This story is about a small binder and its target, an AP2/ERF domain-containing protein from a Pseudomonadota bacterium. AP2/ERF domains are best known as DNA-binding modules. The sequence used here may be just one domain of the full protein.

Target sequence: MSRGGLSSNGDGLLQLSMSMGIYILIKERQVLIDSEDFERVTTRNWSITGVEPIQIIGRTKENGRSKRTTLERFLMSPEKDKYVVRSRDRQSDDYRKSSFLILSMTERQSYIGKRKKDCSSKFKGVYWSDRGNSWRACIRPHGMSIALGSFATEEEAAAAYDRAAEDYYGEFAFINFGVKGEP

Starting design, a 66-residue minibinder: MKKKEFTDGNYRFKFALDEEGNIFVLVYRTKKGADYPVPDINSEELNKLIKKYAAEFIEIIKEESQ

Folding the sequences together gives this model.
């Protein structure tokens, strides 16, 4: 439905911009969604599984049957036999709809199969760079990735992310290694 | 980041706005003078309160920017 500027949703949308993102907590993890998806996401129970990429899993009922779904499939509602895949330049906690592509099986295999270490770190903001043969860290406080450096180990990259996250987000930061607020 | 917090009954809501325009929300439940994190926002009651205070938060930020 293409009703930009719609007022039929009542007062709930009058106070939030439909273009704004909101970070919400799911099992102590900050997850970024489009603000327009707030109600449908937060009226449902979600679990987090996996290490990297994390998977956010919920259940739906369709024709009286309970069915497992991922958060991204729930949000994107792809056609049958299509797959929802996160864009390469998006962090694993970014569930705004613009973060996802809807691909056929063949397109998905081509997209994913080109890189061995794509988004494969268990740490937020950390990924492997085949070209650099190194672990890299990045953070997105301004809507664009800010590179934090290249590192020999995944743990060094994660620590760099944590320092930057604390500087940008303070008490709202997700910290890979830590106890927030400790010097 | 611009930050504000609100208290409503036994809940404390902390909001921040980043430079991209995304809103952060943290929810705490106050019990016997201590705040306890609420790790999941999966309650219609909390949803309503968050929407209310997010709207107030944005209004405050707009006024401070003028």
């Amino acid at each position: 439905m293409s009703r930009g500027g719609l007022s039929s949703n009542g007062d709930g949308l009058l106070q939030l911009s439909m273009s704004m993102g909101i970070y919400i907590l799911i099992k102590e993890r900050q997850v970024l969604i489009d603000s327009e998806d707030f109600e449908r996401v937060t009226t449902r129970n979600w679990s987090i599984t996996g290490v990297e990429p994390i998977q956010i899993i919920g259940r739906t009922k369709e024709n009286g049957r309970s069915k497992r779904t991922t958060l991204e499939r729930f949000l994107m509602s792809p056609e049958k036999d299509k797959y929802v895949v996160r864009s390469r330049d998006r962090q694993s906690d970014d569930y705004r709809k613009s973060s996802f592509l809807i691909l056929s099986m063949t397109e998905r295999q081509s997209y994913i199969g080109k890189r061995k270490k794509d988004c494969s770190s268990k740490f937020k903001g950390v990924y492997w760079s085949d070209r650099g043969n190194s672990w890299r860290a990045c953070i997105r406080p301004h809507g664009m990735s800010i590179a934090l450096g290249s590192f020999a180990t995944e743990e060094e990259a994660a620590a760099a992310y944590d320092r930057a996250a604390e500087d940008y987000y303070g008490e709202f930061a997700f910290i890979n290694f830590g106890v927030k607020g400790e010097p | 980041m611009k930050k504000k917090e609100f208290t409503d009954g036994n809940y404390r809501f902390k909001f921040a706005l980043d430079e991209e325009g995304n809103i952060f929300v943290l929810v705490y439940r106050t019990k016997k003078g201590a705040d306890y994190p609420v790790p999941d926002i999966n309650s219609e009651e909390l949803n309503k309160l968050i929407k209310k205070y997010a709207a107030e938060f944005i209004e405050i930020i707009k006024e401070e920017s003028q």

The starting design lies against the target with a strand, a loop and a helix. In the middle, binder residues I23 and V25 pair backbone to backbone with the target strand around G21 and Y23. To one side, M1, K3, K14, A16, F24 and L26 gather around the target's F172, and K14 also forms a salt bridge with the target's E171. The turn at E19 and E20 reaches the target's H142 and G143. On the other side, D40 pairs with the target's K27, while N47, I50 and K51 on the binder's helix meet the target's F38, E39 and T42.

Every structure and every verdict here is computed; no measured affinity stands behind any of them.

Each mutant below is compared with the best design so far, and its substitutions are kept only if it is predicted to do better. Try guessing before you read each answer.

## Positions 21 and 24

Classify the mutant with G to I at position 21 and F to L at position 24 as affinity-enhancing, affinity-reducing or neutral toward the target.

Prediction: Affinity-reducing. It ranks worse, so the starting design stays the best so far.

The binder's G21 only grazes the target's M20 and G21, but its F24 rests on Y23, Y169 and F172. The mutant has no reliable bound model, so its new contacts can't be described. One likely factor is that leucine is not aromatic, while all three of F24's neighbors are. The two substitutions came together, so neither can be singled out.

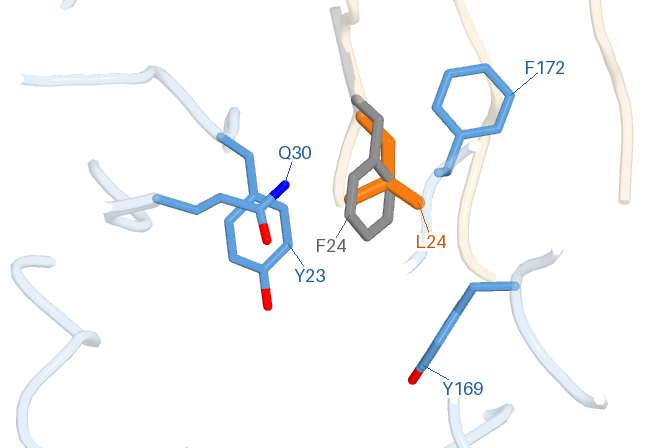
L (orange) replaces F (gray) at position 24, near target residues Y23, Q30, Y169 and F172 (blue). Only one of the repeated predictions is pictured each time, with dashes for its possible hydrogen bonds; the discussion ignores those that don't recur across predictions.

## Positions 20 and 24

Does the mutant with E to L at position 20 and F to T at position 24 enhance binding to the target?

Prediction: No, it reduces binding, and by a wide margin. Neither substitution is kept.

In the best design so far, the side chain of E20 hydrogen-bonds to the backbone of the target's G143, and F24 covers Y23, Y169 and F172. The model of the mutant is again too uncertain to read. Leucine cannot make E20's hydrogen bond, which may be part of the loss, though the small, polar threonine at 24 is an equal suspect.

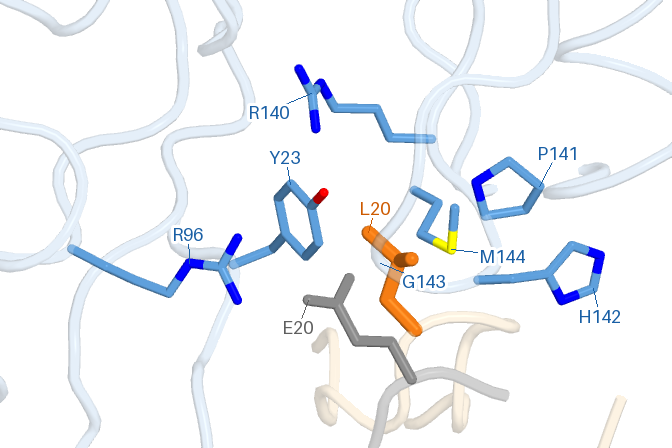
L replaces E at position 20, laid onto the earlier design's pose, near target residues R96, H142 and G143.

## Positions 19 and 47

Is the mutant with E to P at position 19 and N to S at position 47 worth pursuing for binding?

Prediction: Yes, it binds better, and by a wide margin. Both substitutions are carried forward in the new best design so far.

Oddly, the contacts mostly thin out. E19 hydrogen-bonds to the target's H142 and rests on it; P19 keeps only the packing. N47 touches F38 and T42 and hydrogen-bonds to T42, while S47 keeps just a hydrogen bond to T42. Nearby, the backbone of S43 gains a hydrogen bond with the backbone of T42. That single gain hardly explains so large a predicted improvement, and nothing here separates the two substitutions.

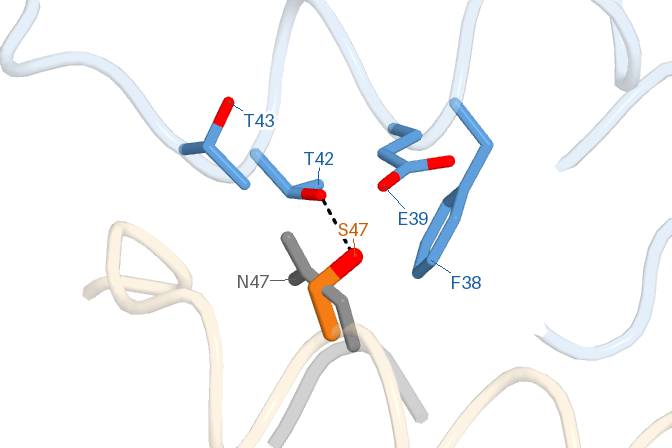
S replaces N at position 47, near target residues F38, E39, T42 and T43.

## Positions 14 and 17

quick q: does K to F at position 14 with L to I at position 17 make the binder bind the target better?

Prediction: No, it binds worse. The best design so far is unchanged.

K14 forms a salt bridge with the target's E171 and lies on F172. F14 holds neither contact steadily. Position 17 merely brushes M20 before and after. Several neighbors slip too: M1 loses Y169, while K3 and A16 lose F172. The likely reason is charge, since phenylalanine has none to offer E171.

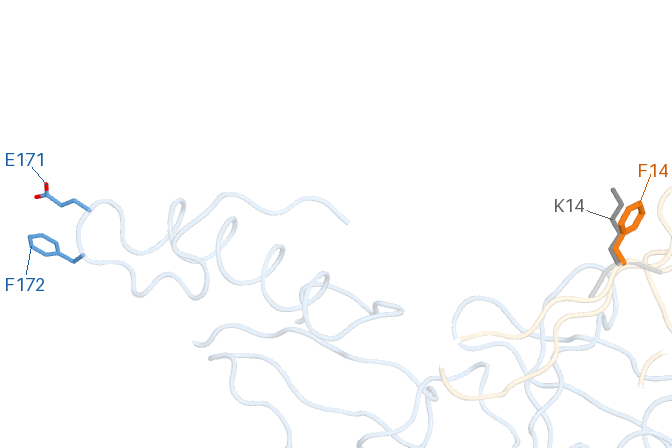
F replaces K at position 14, near target residues E171 and F172.

## Positions 20 and 47

Classify the mutant with E to W at position 20 and S to L at position 47 as affinity-enhancing, affinity-reducing or neutral toward the target.

Prediction: Affinity-reducing, strongly so. E20 and S47 both stay.

Before the change, E20 leans on the target's H142 and S47 hydrogen-bonds to T42. No trustworthy pose emerges for the mutant. Leucine has no polar group with which to replace the serine's hydrogen bond, a plausible contributor, but the bulky tryptophan arrives at the same time and could matter as much.

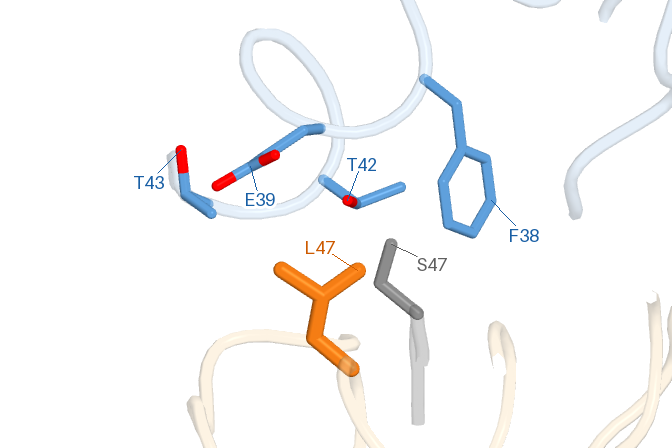
L replaces S at position 47, near target residues F38, E39, T42 and T43.

## Positions 22 and 24

Does the mutant with N to H at position 22 and F to M at position 24 enhance binding to the target?

Prediction: No, it reduces binding, and by a large amount. The best design so far keeps N22 and F24.

This one looks respectable on paper. H22 still packs against G21, Y23 and L32, and trades N22's hydrogen bond to the backbone of G21 for one to R96. M24 still touches Y23, Y169 and F172. Elsewhere, L26 loses the target's L25 and I58 loses M20. Methionine's lack of an aromatic ring may count against it beside those aromatic residues, but the contacts alone don't account for so large a drop.

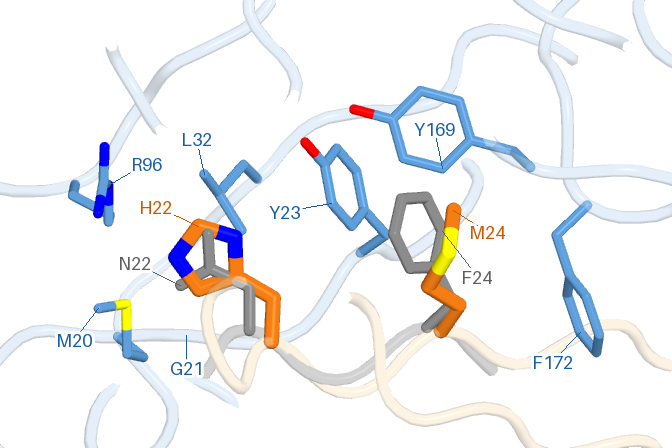
H replaces N at position 22 and M replaces F at position 24, near target residues G21, Y23, R96, Y169 and F172.

## Positions 19 and 25

Is the mutant with P to K at position 19 and V to L at position 25 worth pursuing for binding?

Prediction: No, it binds much worse. P19 and V25 remain.

P19 packs against the target's H142, and V25 sits on I22 in the central strand. The mutant's bound model is too unsure to show what replaces those contacts. Leucine is larger than valine and may crowd this spot, but lysine also brings a charge to position 19, so the blame can't be divided.

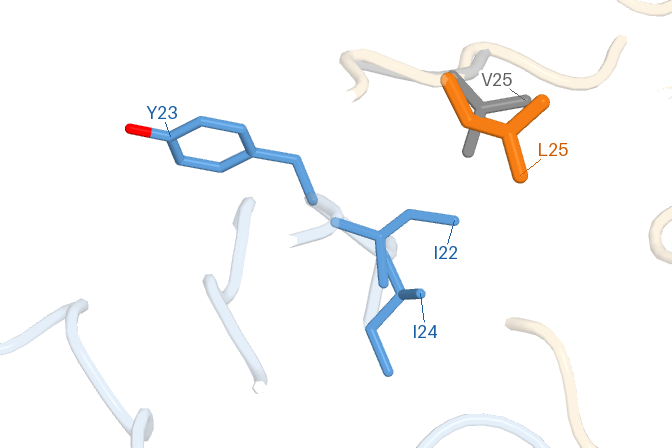
L replaces V at position 25, near target residues I22, Y23 and I24.

## Positions 15 and 20

quick q: does F to E at position 15 with E to R at position 20 make the binder bind the target better?

Prediction: No, it binds far worse. Nothing is carried forward.

F15 only skims the target's F172, while E20 rests on H142. With no dependable pose for the mutant, the new contacts are unknown. Arginine reverses the charge at position 20, with the target's positively charged R96 in the neighborhood, so repulsion is a reasonable suspicion. The new charge at position 15 may also hurt.

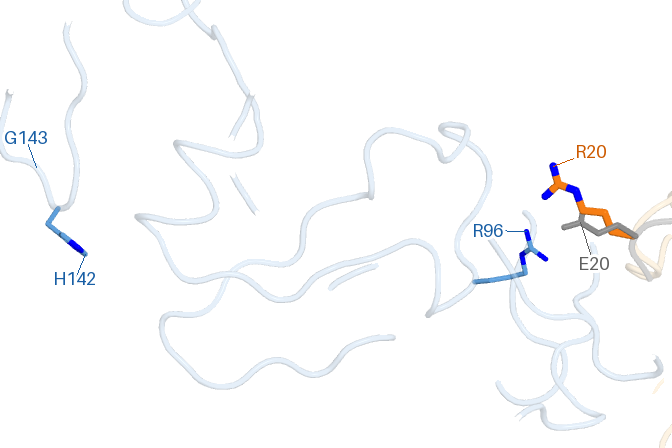
R replaces E at position 20, near target residues R96, H142 and G143.

## Positions 40 and 50

Classify the mutant with D to L at position 40 and I to Q at position 50 as affinity-enhancing, affinity-reducing or neutral toward the target.

Prediction: Affinity-reducing, by a wide margin. D40 and I50 stay in the best design so far.

D40 forms a salt bridge with the target's K27 and also hydrogen-bonds to its backbone. I50 packs on F38. The mutant gives no pose worth trusting, but leucine certainly cannot supply the negative charge that K27 meets here. Glutamine is also a more polar neighbor for F38, and the two effects can't be separated.

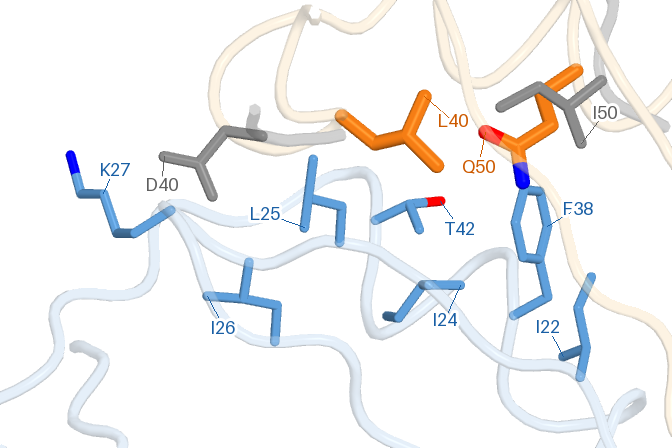
L replaces D at position 40 and Q replaces I at position 50, near target residues K27, F38 and T42.

## Positions 15 and 20 again

Does the mutant with F to Y at position 15 and E to Q at position 20 enhance binding to the target?

Prediction: No, it reduces binding, and substantially. F15 and E20 are retained.

These are gentle changes: tyrosine is phenylalanine plus a hydroxyl, and glutamine is close in size to glutamate but uncharged. The starting contacts are modest, a light touch on F172 from F15 and packing on H142 from E20. The mutant lacks a clear bound model, so the size of the loss goes unexplained. The missing negative charge at position 20 is one possibility.

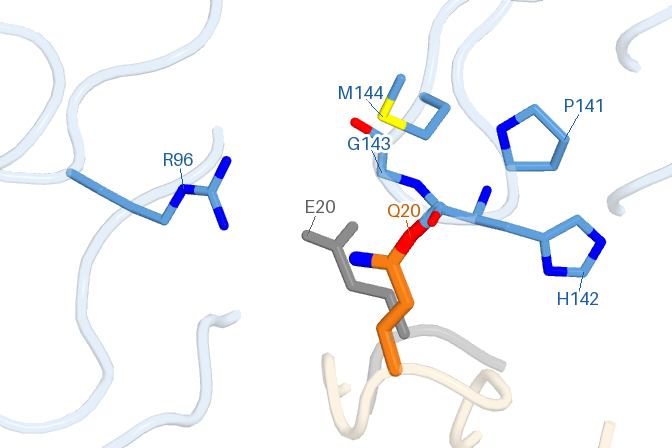
Q replaces E at position 20, near target residues R96, P141, H142 and G143.

## Positions 41 and 48

Is the mutant with I to L at position 41 and K to S at position 48 worth pursuing for binding?

Prediction: No, it binds worse. I41 and K48 stay.

I41 packs on the target's T42, and its backbone hydrogen-bonds with the backbone of L25. L41 keeps the packing but loses the backbone link, and L26 nearby lets go of L25 as well. Position 48 has no steady contact in either version. Isoleucine and leucine are equally greasy, so their different shapes may be what shifts the loop, though K48's change can't be excluded.

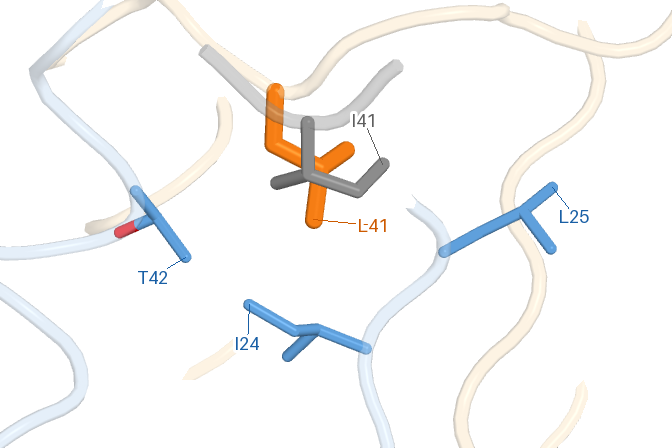
L replaces I at position 41, near target residues I24, L25 and T42.

## Positions 51 and 58

quick q: does K to L at position 51 with I to V at position 58 make the binder bind the target better?

Prediction: Yes, binding goes up. Both substitutions join P19 and S47 in the new best design so far.

K51 packs on the target's L14 and F38 and forms a salt bridge with E39. L51 gives up the salt bridge and L14 but stays on F38 and E39. I58 touches only M20, whereas V58 reaches L6, L16 and M20. D18 also gains a hydrogen bond to Y23, and I23 gains L16. There are losses: K3 leaves F172, L26 leaves L25, and D40 no longer packs on K27. More nonpolar contact under the helix is the likely benefit, shared between the two substitutions.

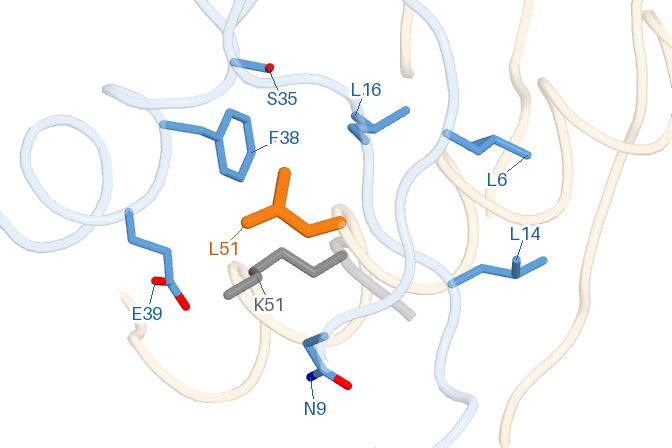
L replaces K at position 51, near target residues L14, F38 and E39.

## Positions 18 and 20

Classify the mutant with D to E at position 18 and E to R at position 20 as affinity-enhancing, affinity-reducing or neutral toward the target.

Prediction: Affinity-reducing, and strongly. D18 and E20 stay.

In the best design so far, D18 hydrogen-bonds to the target's Y23, and E20 forms a salt bridge with R96 while also bonding to the backbone of G143. E18 only grazes Y23. R20 finds a hydrogen bond to Y23, but now sits close to R96 with the same charge, a likely source of repulsion. I23, S47 and A55 each lose a contact too.

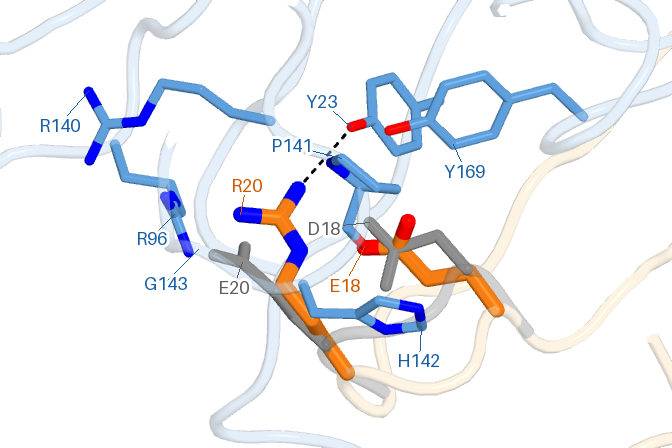
E replaces D at position 18 and R replaces E at position 20, near target residues Y23, R96, H142 and G143.

## Positions 14 and 41

Does the mutant with K to E at position 14 and I to E at position 41 enhance binding to the target?

Prediction: No, it reduces binding, by a wide margin. K14 and I41 are kept.

K14's salt bridge with the target's E171 disappears, and E14 makes no lasting contact. That fits simple charge logic: two acids repel. I41 packs on T42, while E41 merely brushes it. The far end of the helix loosens as well, with A55 and V58 losing L16 and E59 losing L14. The two substitutions share the blame.

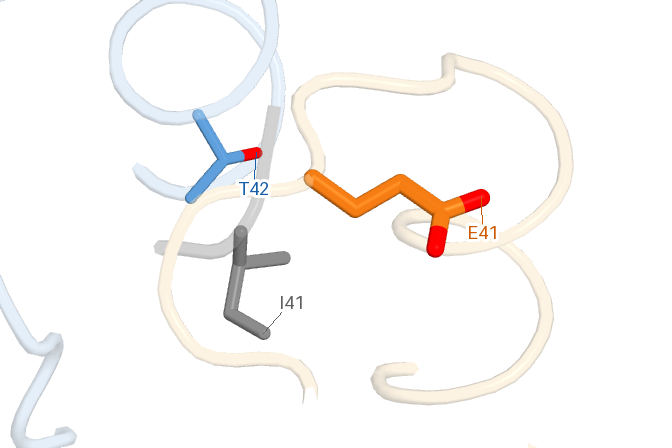
E replaces I at position 41, near target residue T42.

## Positions 16 and 20

Is the mutant with A to M at position 16 and E to Y at position 20 worth pursuing for binding?

Prediction: No, it binds far worse. A16 and E20 hold their places.

M16 actually touches more than A16 does, adding the target's Y169 to F172. Y20, however, gives up the salt bridge with R96, the packing on H142 and the hydrogen bond to the backbone of G143, leaving a faint touch on G143. D18 also loses Y23. Tyrosine's lack of negative charge probably matters, though the larger side chain at 16 could contribute.

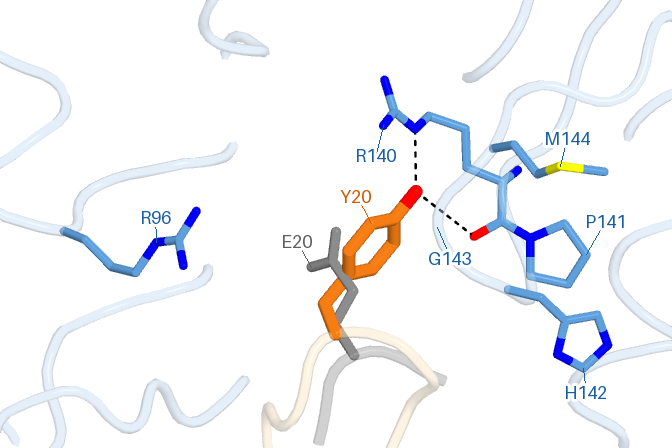
Y replaces E at position 20, near target residues R96, P141, H142 and G143.

## Positions 1 and 16

quick q: does M to L at position 1 with A to K at position 16 make the binder bind the target better?

Prediction: No, it binds much worse. M1 and A16 stay.

M1 packs on the target's Y169 and F172, and A16 packs on F172. In the mutant, neither position keeps a steady contact, and A55 loses L16. Placing lysine's charge where a small nonpolar residue met an aromatic ring is a likely problem. Leucine is nonpolar like methionine, so its part in the loss is harder to judge.

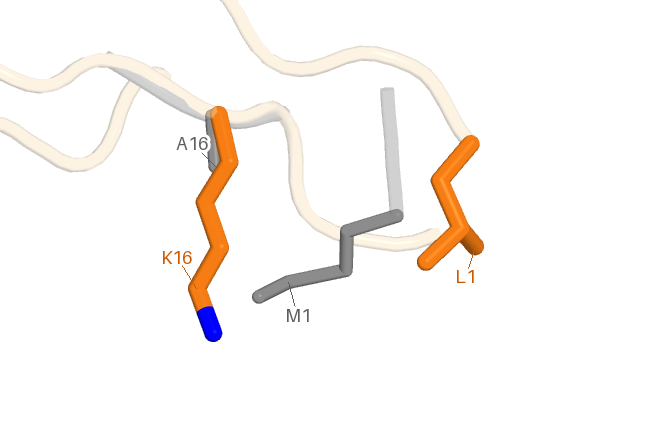
L replaces M at position 1 and K replaces A at position 16, with the old binder laid onto the new pose and no target residue close enough to be drawn.

## Positions 24 and 26

Classify the mutant with F to M at position 24 and L to I at position 26 as affinity-enhancing, affinity-reducing or neutral toward the target.

Prediction: Affinity-reducing. F24 and L26 remain in the best design so far.

The contacts barely move. M24 keeps Y23, Y169 and F172 but loses Q30, and I26 holds on to E171 and F172 just as L26 does. K3 even gains a salt bridge with E171, and K14 gains F172, while A54 loses L16. Swapping an aromatic side chain for a flexible, non-aromatic one may explain some of the drop, but the contact pattern doesn't settle it.

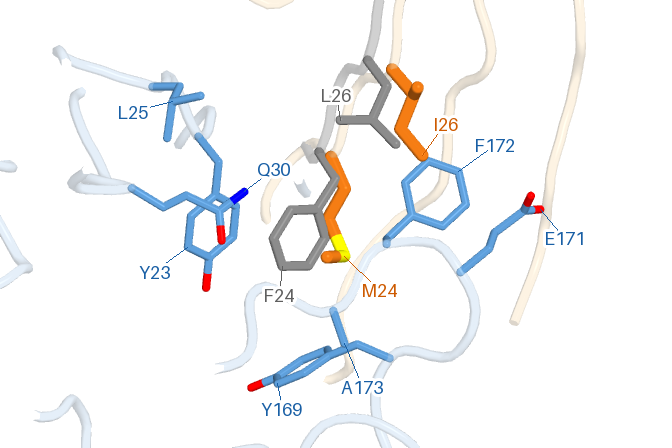
M replaces F at position 24 and I replaces L at position 26, near target residues Y23, Q30, Y169, E171 and F172.

## Positions 19 and 42

Does the mutant with P to E at position 19 and N to D at position 42 enhance binding to the target?

Prediction: No, it reduces binding, and by a lot. P19 and N42 stay.

P19 packs on the target's P141 and H142; E19 keeps only H142. N42 hydrogen-bonds to N45, and its backbone bonds with that of T42; D42 keeps neither. D18 also loses Y23 and I23 loses L16, while I41 gains F38. Losing that many polar links at position 42 is a likely factor, but position 19 changes too.

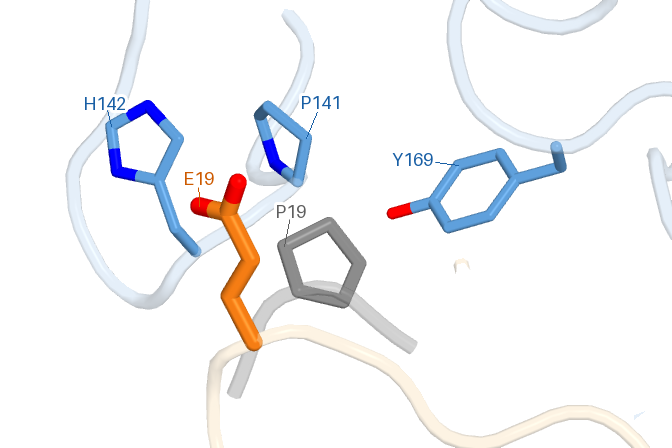
E replaces P at position 19, near target residues P141, H142 and Y169.

## The best design overall

The best design overall carries four substitutions: E to P at position 19, N to S at 47, K to L at 51 and I to V at 58. It is predicted to bind far better than the starting design.

Final design: MKKKEFTDGNYRFKFALDPEGNIFVLVYRTKKGADYPVPDINSEELSKLILKYAAEFVEIIKEESQ

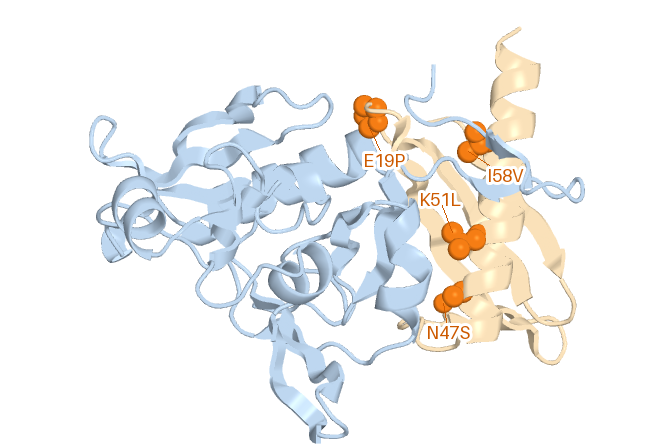
The whole final complex, with the target in pale blue, the binder in pale orange and the side chains that differ from the start as orange spheres.

## What this target wants from a binder

The predictions favor a binder that matches charge at its edges and stays nonpolar in between. Nearly every lesson comes from paired substitutions, so treat each as a lead.

At position 14, they favor a positive charge to meet the target's E171; phenylalanine and glutamate both rank lower. At position 20, they favor glutamate, which in the final model reaches R96, H142 and G143. Leucine, tryptophan, arginine, glutamine and tyrosine all fare far worse there, though always with a partner change. Aspartate suits position 40, facing K27, and position 18, beside Y23.

Around Y169 and F172, keep the aromatic F24: leucine, threonine and methionine all rank lower. M1, L26 and a small A16 complete that patch. In the central strand, N22 and V25 are best left alone.

Proline is favored at position 19 over glutamate and lysine, for reasons the contacts don't make clear. I41 and N42 hold the loop near T42, and a small polar serine at 47 does better than leucine. Along the helix, nonpolar side chains at 50, 51 and 58 suit F38 and the L6, L16 and M20 surface.

Above all, avoid reversing the charges at positions 14 and 20, and don't judge a substitution by its contact count: some mutants keep most of their contacts and are still predicted to bind worse.